Target, a DNA-directed RNA polymerase specialized sigma24 family protein from Planococcus (possibly a single domain of it): MSIDEQLIRRLADRDKQALSEIYDRYHLLVWNFARRNQADQASCEELVHFVFHELWARPVEFENGRKLAIALIECCKSKMAVQQKMKKCC

Starting binder, a 91-residue minibinder: DDDEEFEDLMEELEERFEQFRQQRERVVAARAAAEEGDEEAEEELAEAVSSFRSFLRQYMSPDMVEETIEWIMLSDAEFERMIEEMEEEDA

In silico complex, binder last:
């Protein structure tokens, strides 16, 4: 069992230390992705906050047999797609 | 309640996160300077990566440390390709 899978299982048990460990490992991945895809720093900070909030709220969705890194990036992409859709609906 | 606990944790993490961001910025800046031909930047890049590796080892396994450094060292095109490859492996 990978370290990522162990962390997600601990998070599903509401172990906040697991969230801290995931944040330490993957915050920079998410930040790198956000900075390369968003124009301003505030949007990047909101995106990171959103992704980790979703992880905390629904850790099982991030445990779908995939690398945690990819699940986090997909969450970023999903949030960004919703933001763009809302702008176009104006 | 869960949302308040999450926000409390995020406040606790902010101090460590600032150190991660500073280390990342040091590496990214040194890499950019080296790409522009600054010879001293190659030595700075090596020092920045070494310092960052030591910092990351406090929080993650050696394998994860090396993956994290790889993400930071990649160019924009390389990073995008890595994400695409990881997505293909996950599919």

The site is mostly helical. The binder's first helix runs from the target's Trp56 and Leu19 past Tyr23 to Trp31, while its third and fourth helices cover the target's Tyr26, Leu29, Phe33, Arg36 and Ile70. All structures and outcomes here are computed, not measured. Each design is made from, and compared with, the best so far, called the working design. Substituted residues are always the binder's, and their contact partners are the target's.

Problem. Asp2 pairs with Arg14, Glu5 rests on Lys16, and Arg24 contacts Trp31 and Asn32 near the like-charged Arg35 and Arg36. Should we worry about D2F, E5D and R24Y?

Solution. No, predicted binding is about the same, and the starting binder stays. Phe2 trades the salt bridge for packing, Asp5 lies against Trp56, and Tyr24 keeps the hydrogen bond to Asn32 without the repulsion. Gains and losses may cancel.

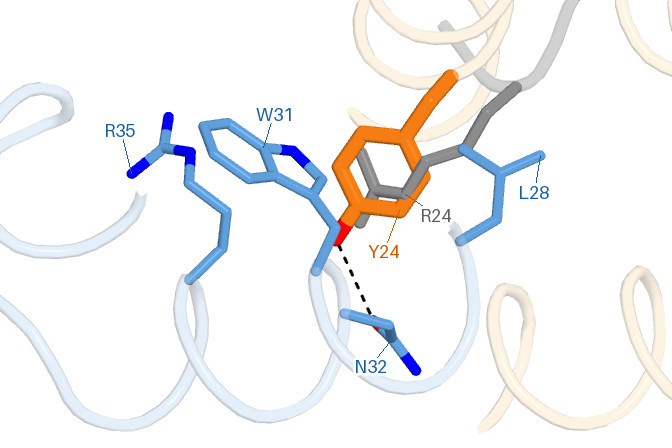
R24Y beside target Leu28, Trp31, Asn32 and Arg35, with the old side chain gray, the new one orange and target residues blue. Each close-up shows one of several predicted models, with close polar atoms joined by dashes; some don't hold up in repeat predictions, and the text doesn't count them.

Problem. Arg21 lies on Trp31, Glu25 grazes Arg35, and Glu89 grazes Lys67. Do R21L, E25R and E89A tend to improve or spoil binding?

Solution. Neither, by prediction, so they are dropped. Leu21 still covers Trp31, and the other two positions have little contact to lose at this stage.

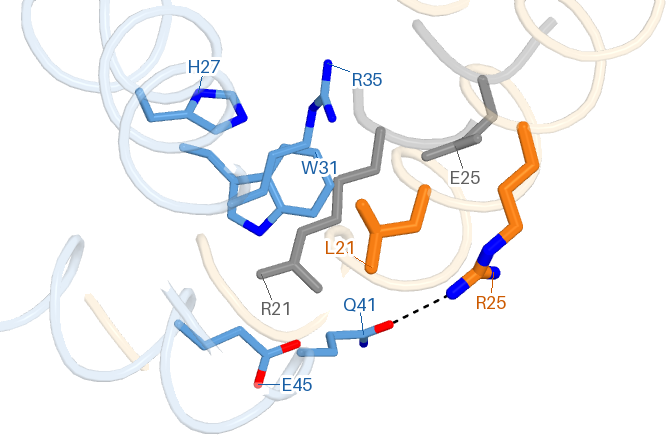
R21L and E25R near target Trp31, Arg35 and Gln41.

Problem. Asp1 has no steady partner, Arg24 contacts Trp31 and Asn32, and binder Phe52 rests on Leu28. How would you classify D1N, R24H and F52L?

Solution. Affinity-enhancing in the model, and this becomes the working design. Asn1 stays free and Leu52 keeps Leu28. His24 nestles among Leu28, Trp31, Asn32 and Arg35, still hydrogen-bonding to Asn32. A compact, largely neutral ring may suit this positive patch, though no substitution is tested alone.

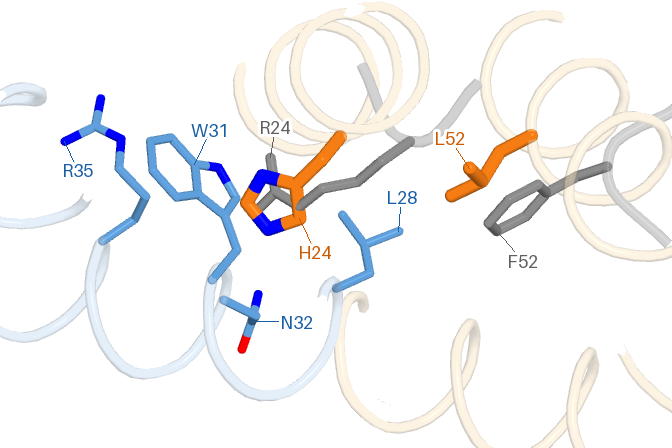
R24H and F52L with target Leu28, Trp31, Asn32 and Arg35.

Problem. Phe6 sits among Leu19, Phe52, His53 and Trp56, Glu25 now bonds to Trp31 and Arg35, and Phe79 lies on Phe33 and Arg36. Do F6V, E25D and F79S favour binding?

Solution. They strongly disfavour predicted binding and are discarded. The binder shifts, Val6 reaches only Lys16 and Trp56, Asp25 has no steady partner, and Ser79 only skims Arg36. Removing two aromatic anchors is the likely cause.

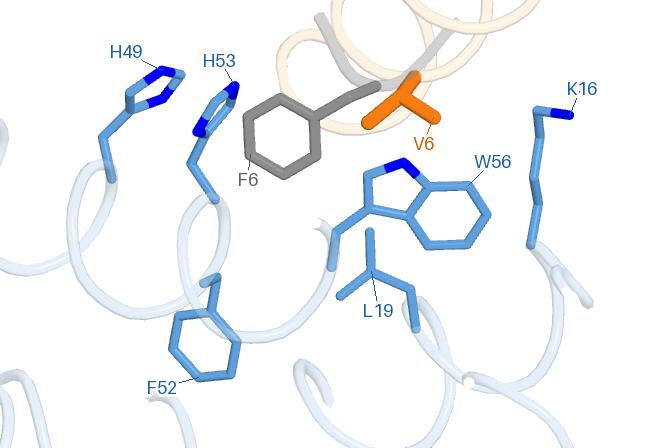
F6V with target Leu19, Phe52, His53 and Trp56.

Problem. Phe17 contacts Tyr23 and Asp24, Glu25 holds Trp31 and Arg35, and Ile72 touches Leu28, Asn32 and Arg36. Are F17Y, E25R and I72V cause for concern?

Solution. Yes, binding is predicted to worsen, and the working design stands. Tyr17 adds a hydrogen bond to Asp24, but Arg25 turns to Gln41 and Val72 loses contact. The lost salt bridge and packing may outweigh the gain.

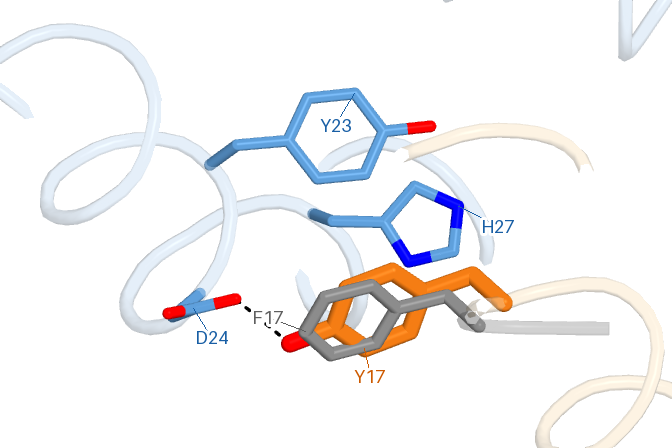
F17Y with target Tyr23, Asp24 and His27.

Problem. Phe17 lies against Tyr23 and Asp24. Does F17A alone help or hurt?

Solution. It is predicted to help, and it is carried forward. Ala17 touches only Tyr23, while binder Asp3 regains a hydrogen bond to His53 and binder Glu5 meets Trp56. Less bulk may let the helix settle, although the contacts do not clearly explain the gain.

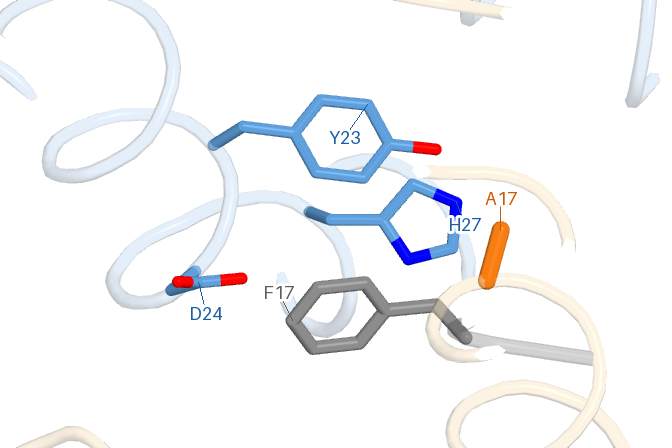
F17A with target Tyr23, Asp24 and His27.

Problem. Ile83 rests on Ile73. Is I83L affinity-enhancing, affinity-reducing or neutral?

Solution. Neutral in the model, so Ile83 stays. Leu83 touches Phe33 as well as Ile73, and this hydrophobic patch seems to accept either shape.

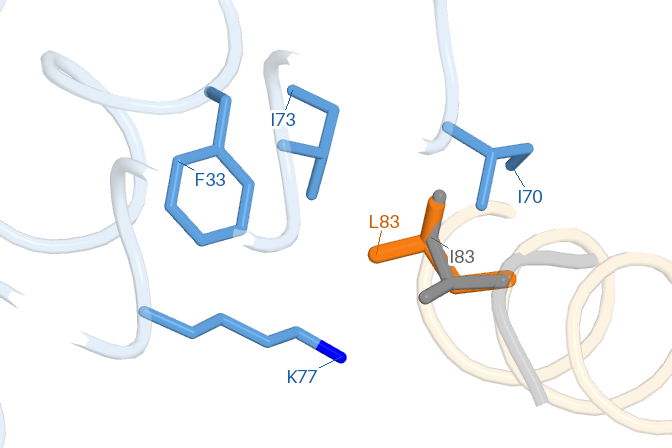
I83L with target Phe33, Ile70 and Ile73.

Problem. Phe6 contacts Leu19, His49, Phe52, His53 and Trp56, Phe20 lies on Asp24, His27 and Leu28, and Glu25 holds Trp31 and Arg35. Do F6R, F20Y and E25R favour or disfavour binding?

Solution. They disfavour computed binding and are set aside. Tyr20 hydrogen-bonds to Asp24, but Arg6 keeps only His53 and Trp56, and Arg25 loses both partners. A charged chain probably fills the largely aromatic pocket poorly.

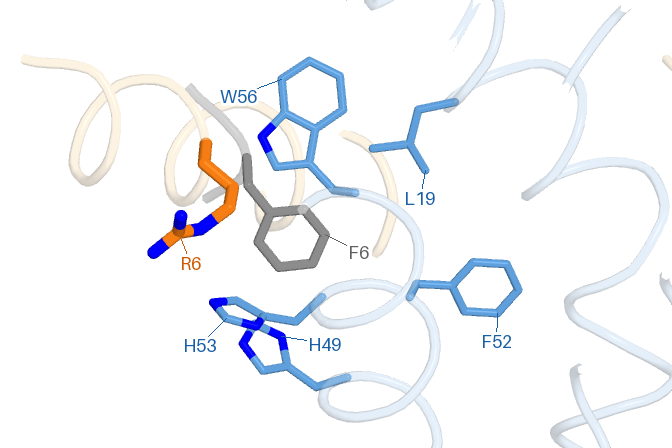
F6R with target Leu19, His49, Phe52, His53 and Trp56.

Problem. Glu25 bonds to Trp31 and Arg35, Leu74 makes a backbone hydrogen bond with Arg36, and Asp90 touches Arg66. Should E25D, L74A and D90P worry us?

Solution. No, they should enhance binding according to the prediction, and all three join the working design. Asp25 and Ala74 preserve the old bonds, and Pro90 brushes Lys67. Binder Glu89 gains a salt bridge to Lys67, and binder Trp71 and Phe79 gain Tyr26 and Leu29, respectively. These indirect changes may explain the shared benefit. Asp25 is evidently tolerated when both phenylalanine anchors remain.

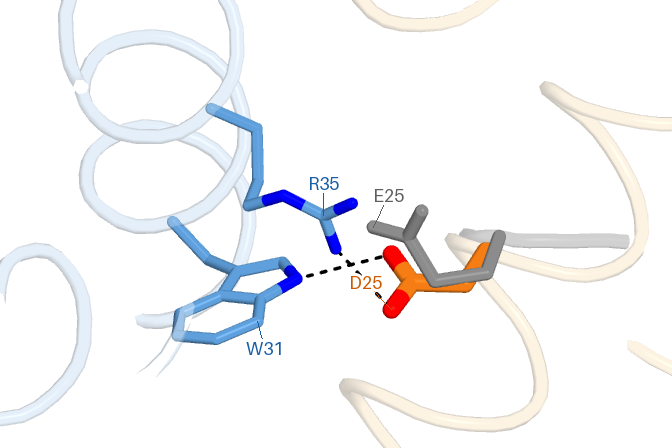
E25D with target Trp31 and Arg35.

Problem. Leu9 lies against Lys16 and Leu19. Does L9F improve or spoil binding?

Solution. It seems to do neither in the model and is not kept. Phe9 spreads over Leu19, Ser20 and Tyr23, but binder Asp2 loses contacts with Trp56, perhaps offsetting this.

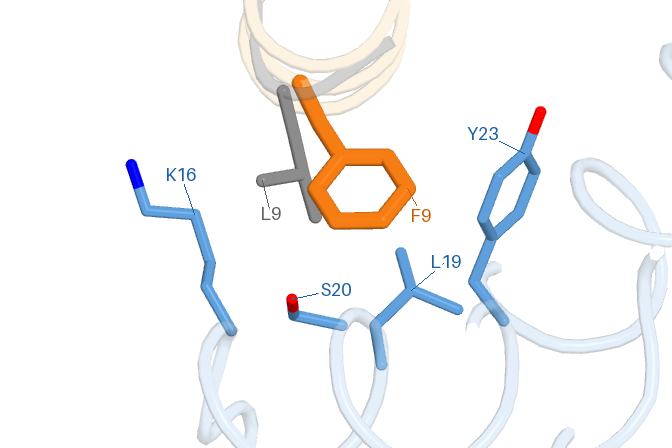
L9F with target Lys16, Leu19, Ser20 and Tyr23.

Problem. Leu9 touches Lys16 and Leu19, Met86 touches Ile70, and Ala91 touches Gly65 and Arg66. How do L9V, M86L and A91N classify?

Solution. Their predicted effect is neutral, leaving the working design unchanged. Val9 and Leu86 keep the old partners, suggesting that modest hydrophobic swaps fit. Asn91 has no steady contact.

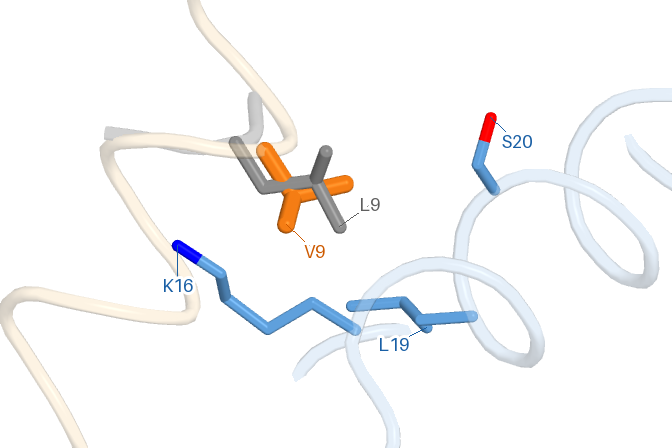
L9V with target Lys16, Leu19 and Ser20.

Problem. Met86 rests on Ile70. Does M86Y favour binding?

Solution. It strongly disfavours predicted binding and is rejected. Tyr86 touches Lys67 and Ile70, while distant binder Asp3 and Glu5 lose His53 and Trp56. Since leucine is tolerated, the ring may be too bulky, though its own contacts show no obvious problem.

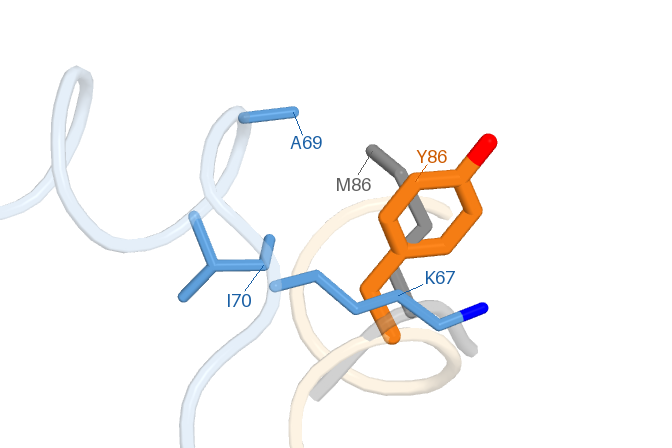
M86Y with target Lys67, Ala69 and Ile70.

Problem. Asp3 hydrogen-bonds to His53, Leu9 contacts Lys16 and Leu19, and Glu87 lies on Ile70 near the like-charged Glu74. Is there reason to worry about D3P, L9V and E87A?

Solution. Yes, modelled binding weakens, so none is kept. Val9 and Ala87 retain their packing, but Pro3 gives up His53 and binder Asp2 loses its salt bridge to Arg14. Proline may disturb the start of the helix.

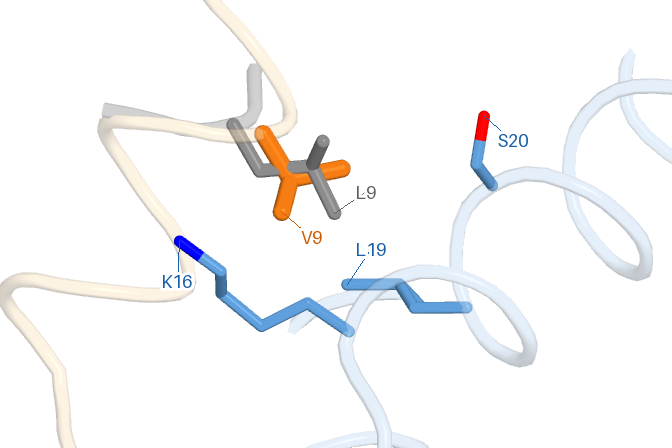
L9V with target Lys16, Leu19 and Ser20.

Problem. Leu13 touches Tyr23, Arg16 bonds to Ser20 and Asp24, and Phe79 covers Leu29, Phe33 and Arg36. Do L13F, R16L and F79P help or hurt?

Solution. They are predicted to hurt greatly and are discarded. Phe13 gains Leu19 and Ser20, but Leu16 loses both polar partners and Pro79 keeps only Leu29. Either loss could matter, and proline may also distort the fourth helix.

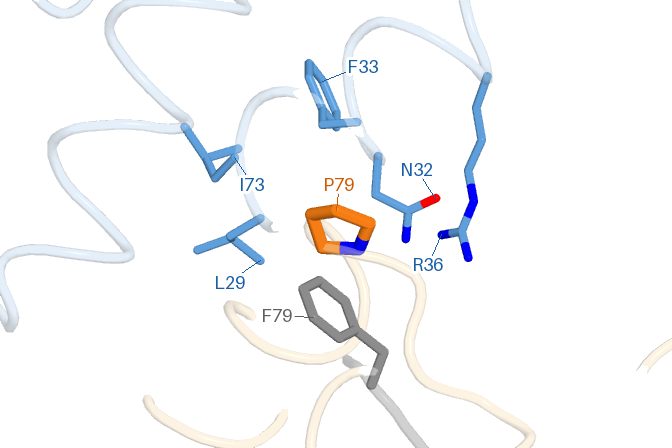
F79P with target Leu29, Phe33 and Arg36, the old binder overlaid on the new pose.

Problem. Met64 lies on Arg25 and Tyr26, Asp76 pairs with Arg36, and Glu89 pairs with Lys67. In which class do M64R, D76E and E89K fall?

Solution. Affinity-reducing by computation, so the working design holds. Glu76 keeps its salt bridge, but Lys89 loses contact. Arg64 hydrogen-bonds to the backbone of Arg25 while sitting near its charge. Added positive charge probably suits this basic surface poorly.

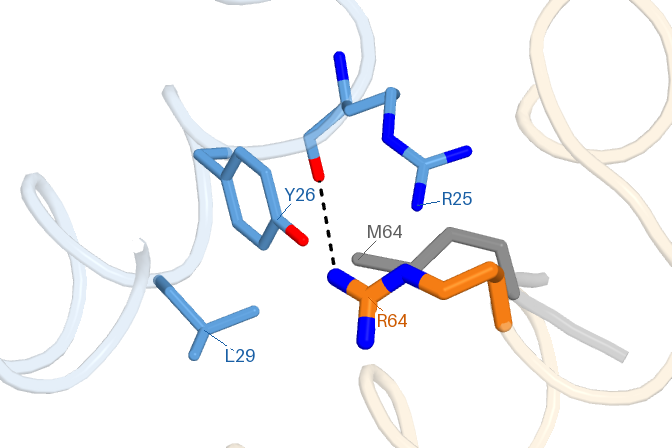
M64R with target Arg25, Tyr26 and Leu29.

Problem. Arg21 contacts His27 and Trp31, His24 contacts Leu28, Trp31 and Asn32, and Ala91 touches Gly65 and Arg66. Do R21S, H24I and A91L favour or disfavour binding?

Solution. They sharply disfavour predicted binding and are dropped. Leu91 adds Lys67, but Ser21 bonds to Gln41 instead of its old partners, and Ile24 makes only glancing contacts, without the hydrogen bond to Asn32. Uncovering target Trp31 is a plausible cause.

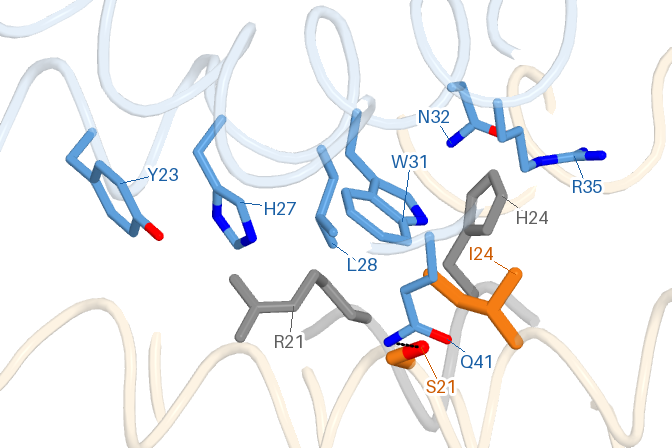
H24I and R21S with target His27, Leu28, Trp31, Asn32 and Gln41.

The best design overall carries D1N, F17A, R24H, E25D, F52L, L74A and D90P, and is predicted to bind far better than the start, with a confidently modelled interface: NDDEEFEDLMEELEERAEQFRQQHDRVVAARAAAEEGDEEAEEELAEAVSSLRSFLRQYMSPDMVEETIEWIMASDAEFERMIEEMEEEPA

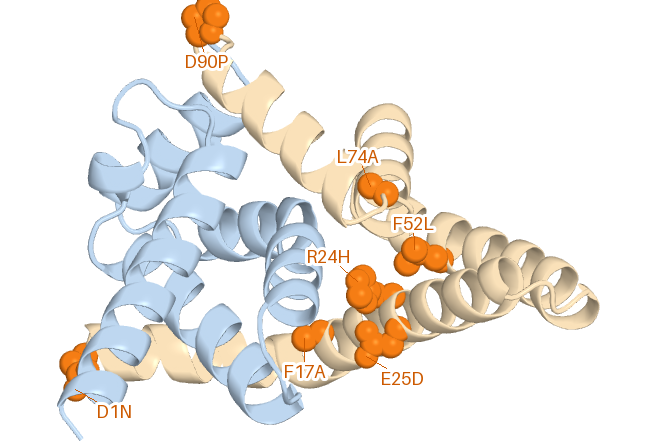
The final complex, with the target pale blue, the binder pale orange and side chains that differ from the start as orange spheres.

The predictions favour two aromatic anchors on the binder: Phe6 in the target's pocket around Phe52 and Trp56, and Phe79 against its Leu29, Phe33 and Arg36. Between them, they favour small Ala17, a long side chain at 21 over target Trp31, and a residue at 24 that packs and hydrogen-bonds to target Asn32, with histidine in the best design. Binder positions 9, 83 and 86 accept several hydrophobic side chains, although tyrosine at 86 fares badly.

The favoured charges complement the target: binder acids at 2, 25, 76 and 89 face target Arg14, Arg35, Arg36 and Lys67, and binder Arg16 faces target Asp24. The models argue against shrinking the anchors, placing proline at 3 or 79, and adding positive charge beside the target's basic residues, though this evidence comes from substitutions made in combination.